The starting design was a 78-residue minibinder that laid two helices and an acidic N-terminal loop against a polyketide cyclase/dehydrase from Pseudomonadota.

Target sequence: MWIKTTSLIVNGLSADKVWKVWTDVNQWHTWQDDIEYAKLEGEFKAETVLKFKPIGGPKINIDLIEVKENSMFTDLTKFPLARMYDSHELVEHGNQLEIRSTLKIEGPLSWLWKKLVAENVASGMDKQLARLVERSQNV

Starting binder: DEDDDDDDVDISRMSLADLAEYLRDMLEALKKEARKAAEDSSDEDEGERRAFFLYAFEKAIKALEDLYEEVKRLLEAQ

Binder I11, Y22, L23 and L64 gathered around target W111, while binder M26 and L30 covered target L109. Along helix 2, binder F52, F53, Y55, A56, F57 and A60 lay over a largely nonpolar surface that included target P58, F79, P80 and W113. Binder E48 and R49 added salt bridges, and binder D8 reached target M1.

All structures and binding effects here came from a prediction model, with none measured in a laboratory. Edits always refer to the binder, and each mutant was compared with the template, meaning the best design up to that point.

Taken on its own, D7T appeared neutral for predicted binding. Binder D7, in the loop, had no steady partner, and threonine only grazed target G107. Little was lost or gained, and the starting design remained the template.

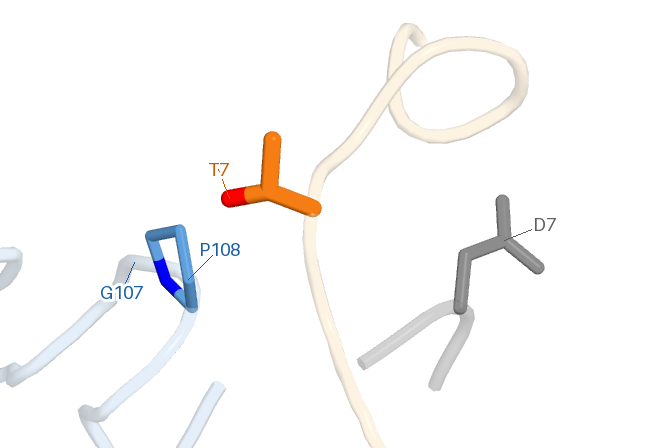
D7T near target G107 and P108, with the old binder laid onto the new pose, the old side chain gray, the new one orange and target residues blue. In every panel, a dashed line is a polar contact in that particular model; only those that persist from model to model count as bonds in the text.

In the Y55V/A56V/A63V mutant, modelled binding was weaker than in the template. Binder Y55 had rested on target P58, A56 on target P80 and W113, and A63 lightly on target L112. The mutant could not be placed reliably. Valine is a poor helix former and lacks tyrosine's flat ring, so several causes were plausible.

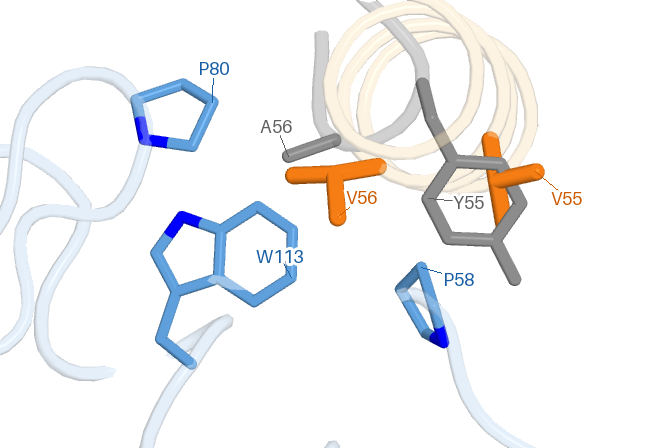
Y55V and A56V with target P58, P80 and W113.

For D6F/L30Y/A56F, the model expected binding to fall. Binder D6 had no regular partner, but L30 had fitted against target P80, L81 and L109, and A56 against target P80 and W113. No dependable pose emerged. The added rings may have crowded the surface around target P80, though no single edit could be blamed.

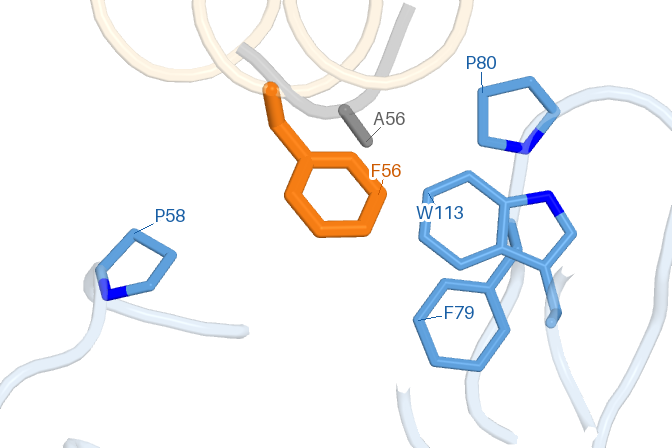
A56F overlaid on the template's pose, with target P58, F79, P80 and W113.

For the binder in complex with the target, D8W was predicted to reduce affinity. The loop aspartate had touched target M1 and hydrogen-bonded to its backbone. With tryptophan the docking became uncertain, which suggested that this spot suited a compact polar group better than a bulky ring.

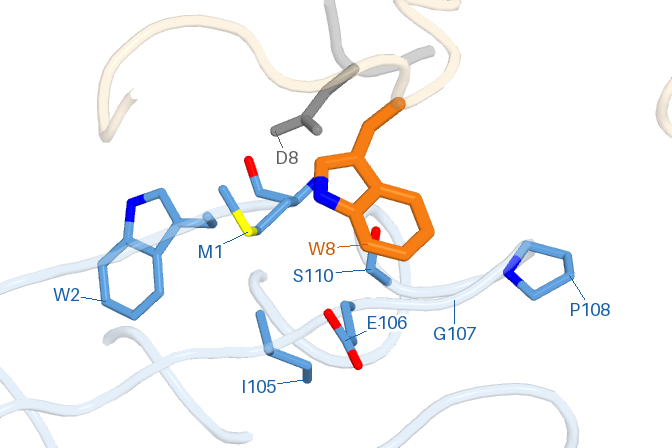
D8W overlaid on the template's pose, near target M1, W2, E106, G107 and S110.

When introduced into this binder, K59L impaired predicted binding. The helix 2 lysine had made no lasting contact with the target, and the mutant had no trustworthy pose, so the contacts did not explain the result.

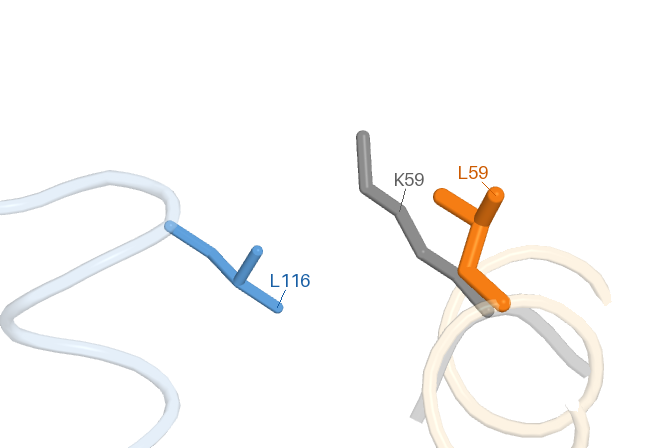
Binder K59L overlaid on the template's pose, beside target L116.

By itself, I11L appeared to disfavor binding in the model. Binder I11 had leaned on target W111 from the loop, and the leucine version found no clear placement. The two side chains are the same size, so the position of the branch may have mattered.

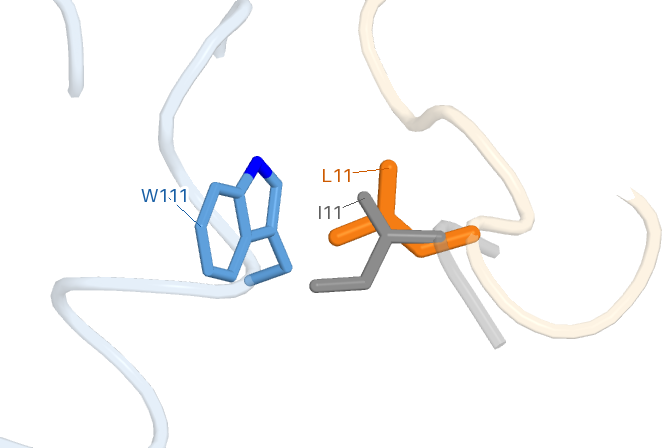
I11L overlaid on the template's pose, beside target W111.

With Y22V/A29F/L30S, the computed grip on the target was weaker than the template's. On helix 1, Y22 had pressed against target W111 and hydrogen-bonded to both it and the target P108 backbone, while A29 had only brushed target L81. The new arrangement was unresolved. Valine cannot make those side-chain hydrogen bonds, and serine offers little of the nonpolar surface of binder L30, so either could have contributed.

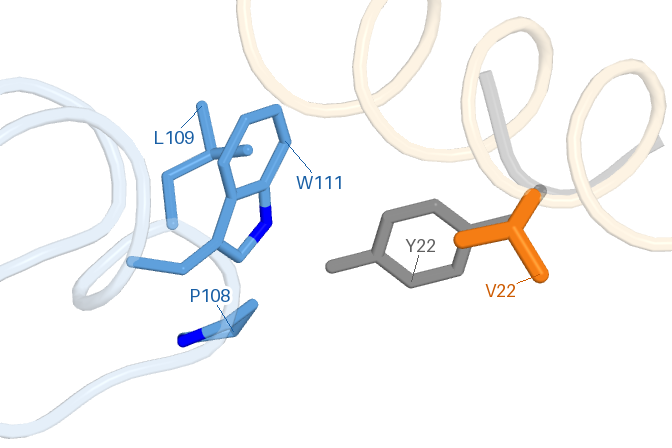
Y22V overlaid on the template's pose, with target P108, L109 and W111.

For D45W/F53Q/L64W, binding was expected to drop. Binder D45 had no steady contact, whereas F53 had covered target K78 and F79, and L64 had nestled among target L109, W111 and L112. The model did not settle on a pose. A polar glutamine on the first patch or an oversized tryptophan on the second might have been responsible.

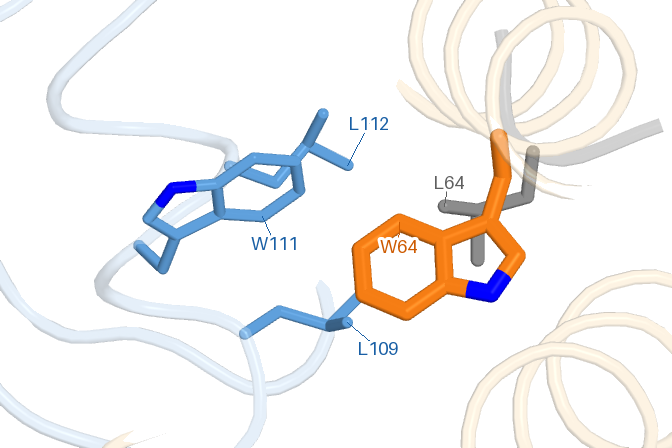
L64W with target L109, W111 and L112.

In the modelled complex, L64A was an affinity-reducing change. This isolated the leucine that had met target L109, W111 and L112, and without it the binder's position was in doubt. Alanine suits a helix well, so lost hydrophobic contact seemed the likeliest cause.

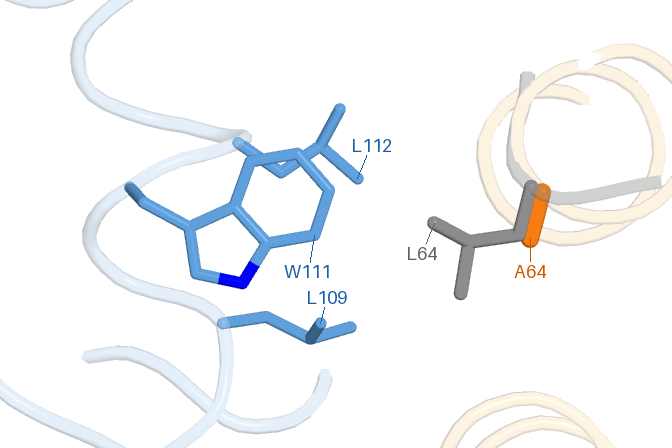
L64A overlaid on the template's pose, with target L109, W111 and L112.

Introducing I11W/M26V/L30M impaired computed binding. Binder I11 had contacted target W111, M26 target L109, and L30 target P80, L81 and L109. All the replacements were hydrophobic, yet no convincing complex formed, which hinted that shape mattered as well as greasiness.

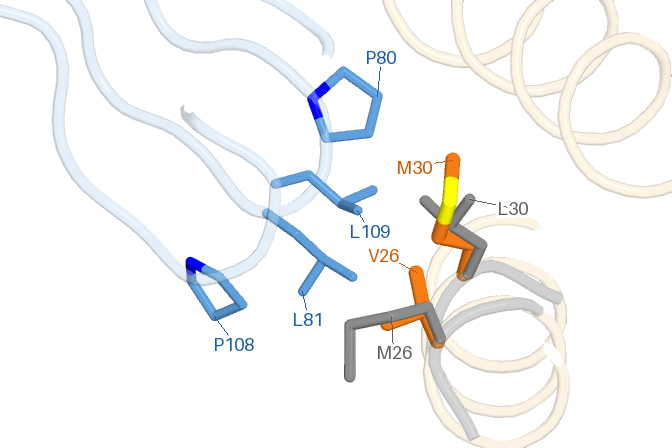
M26V and L30M overlaid on the template's pose, with target P80, L81, P108 and L109.

Taken alone, I11F appeared to work against predicted binding. A phenyl ring could in principle stack on target W111, where the isoleucine had sat, but no reliable pose supported that. Together with I11L, this pointed to a preference for isoleucine's particular shape.

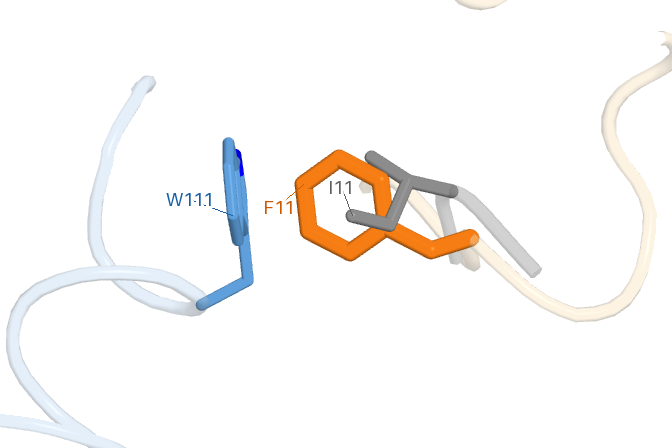
I11F overlaid on the template's pose, beside target W111.

In the F52I/F53M/A60I mutant, predicted binding was weaker than in the template. Binder F52 had spanned target P58, I60 and F79, F53 had lain on target K78 and F79, and A60 had sat against target W113. The mutant's placement was uncertain. Removing the rings around target F79, or adding bulk at target W113, may have spoiled the fit.

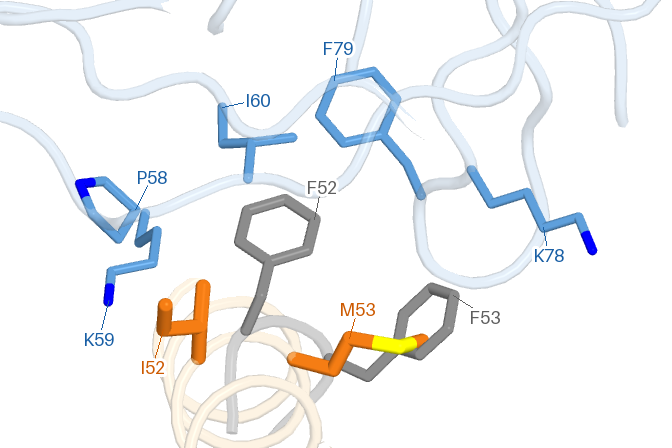
F52I and F53M overlaid on the template's pose, with target P58, K59, I60, K78 and F79.

For F53V, the model expected binding to decline. It offered no firm pose to inspect, but the short valine probably could not cover target K78 and F79 as the ring had, and it may also have suited helix 2 less well. The starting design was still the template.

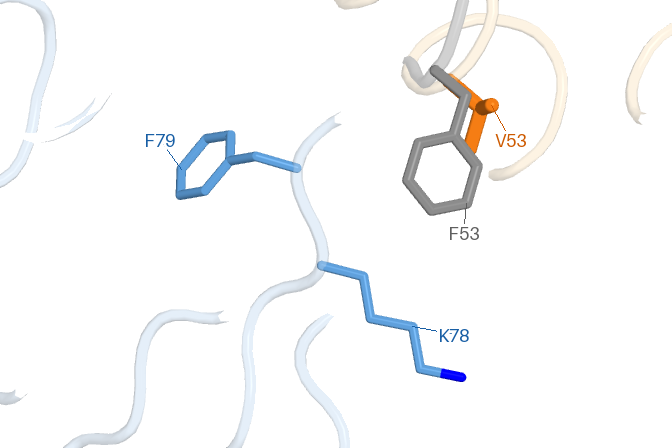
F53V with target K78 and F79.

In the complex, L67E was predicted to enhance affinity. The helix 2 leucine had only skimmed target W111, whereas glutamate settled against it. Its methylene groups may have rested on the ring while the charged tip stayed in water. This mutant became the template.

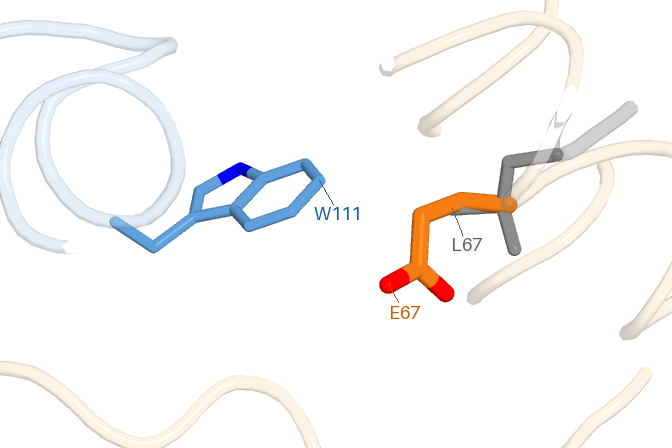
L67E beside target W111.

When introduced into that template, F52Y/Y55F/A56T improved modelled binding. Binder Y52 kept target I60 but let go of target P58 and F79, F55 stayed on target P58, and T56 held target P80 but not W113. Elsewhere, binder K59 came to rest on target L116. Binder D45 lost a salt bridge to target K51, and binder R49 lost its contact with target N61 and its bridge to target D63. With so much given up, the contacts did not readily explain the gain. All three edits were carried forward.

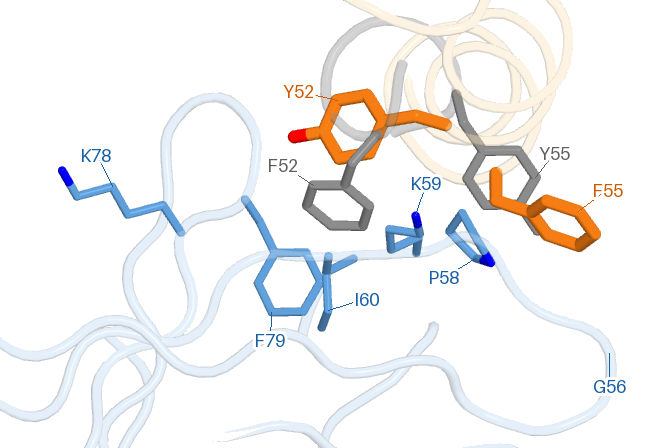
F52Y and Y55F with target G56, P58, K59, I60, K78 and F79.

Taken together, D1N/E33R/F57L appeared to disfavor predicted binding strongly. Binder position 1 stayed free of steady contact, R33 lay against target L81 where glutamate had just brushed target P80 and L81, and L57 met target P80 as phenylalanine had. However, the whole binder shifted, and its Y22 lost the hydrogen bond to target W111. The shift may have mattered more than any local contact, but it could not be traced to one edit.

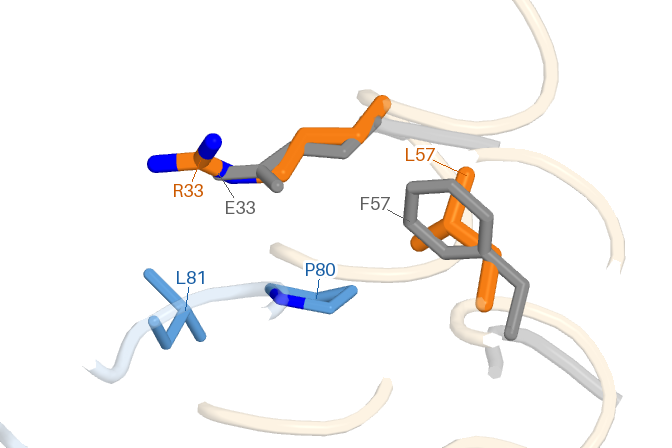
E33R and F57L with target P80 and L81.

In the D6M/D7T/E48D mutant, computed binding was stronger than in the template. Where binder D6 had no stable partner, methionine stretched across target L81, A82, R83, G107 and P108. Binder T7 lightly touched target G107 and P108, and D48 preserved the packing and salt bridge with target K59. Binder D8 also gained contact with target E106 and hydrogen bonds to target S110 and the G107 backbone. A flexible hydrophobic side chain anchoring the loop was the most plausible explanation, although D6M was never tested alone. This mutant became the template.

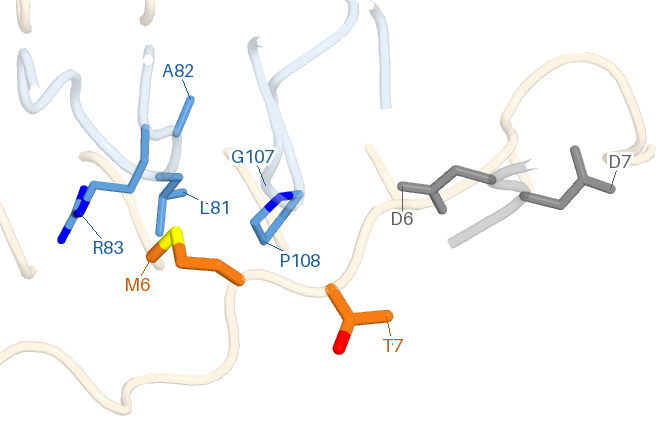
D6M and D7T with target L81, A82, R83, G107 and P108, the old binder laid onto the new pose.

For D8N, the model expected binding to hold. Asparagine kept the backbone hydrogen bonds to target M1 and G107 and the packing against target M1 and E106, losing the bond to target S110. Neither that bond nor the negative charge seemed essential, and the template stayed as it was.

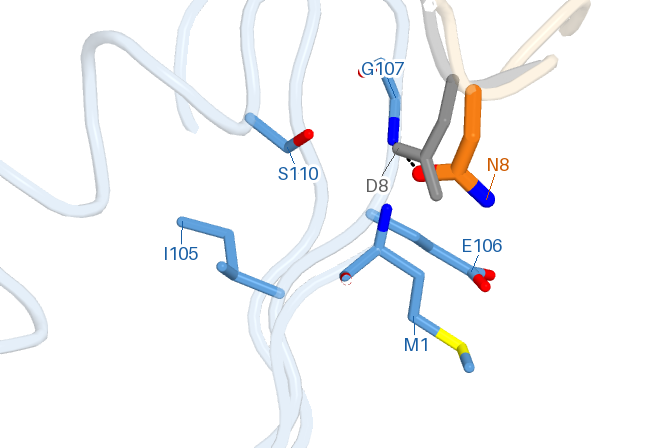
D8N with target M1, I105, E106, G107 and S110.

For the bound complex, M6L/M26D/A60P was predicted to be affinity-neutral. Binder L6 covered the same patch as methionine, D26 still met target L109, and P60 still met target W113. Binder F55 traded target G57 for target W113 and V117, while binder K59 left target L116. An aspartate against leucine and a proline within a helix are usually costly, so gains and losses may have cancelled. These edits were not kept.

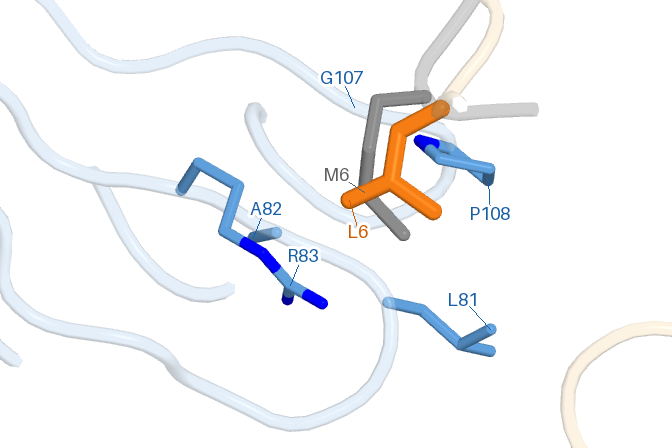
M6L with target L81, A82, R83, G107 and P108.

The best design overall carried D6M/D7T/E48D/F52Y/Y55F/A56T/L67E. It was predicted to bind far better than the start, and its interface was modelled with confidence.

Final binder: DEDDDMTDVDISRMSLADLAEYLRDMLEALKKEARKAAEDSSDEDEGDRRAYFLFTFEKAIKALEDEYEEVKRLLEAQ

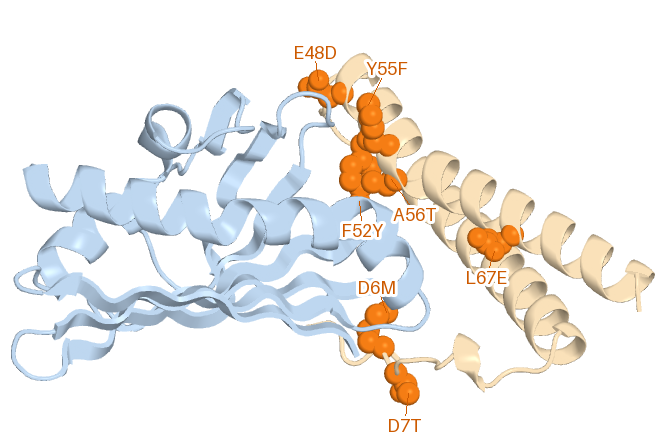
The whole final complex, with the target pale blue, the binder pale orange and side chains that differ from the start as orange spheres.

The predictions favored a closely fitted, mostly hydrophobic surround for target L109, W111 and L112. On the binder, that meant isoleucine at 11 and leucine at 64, supported by Y22, L23 and M26, with glutamate preferred to leucine at 67. Binder L30, T56 and F57 covered target P80, while aromatic rings at 52 and 55 met target I60 and P58. Phenylalanine was preferred to valine at binder position 53, even though it was not among the final design's main contacts.

In the binder's loop, the best-ranked designs had methionine or leucine at 6, against the patch around target L81 and P108, and a small hydrogen-bonding aspartate or asparagine at 8. Either acidic residue at 48 could pair with target K59. The model disfavored tryptophan at binder position 8, leucine or phenylalanine at 11, leucine at 59 and alanine at 64. Mutants that altered binder Y22, L30 or F57 also fared worse, but always alongside other edits, so the case for preserving those residues was less direct.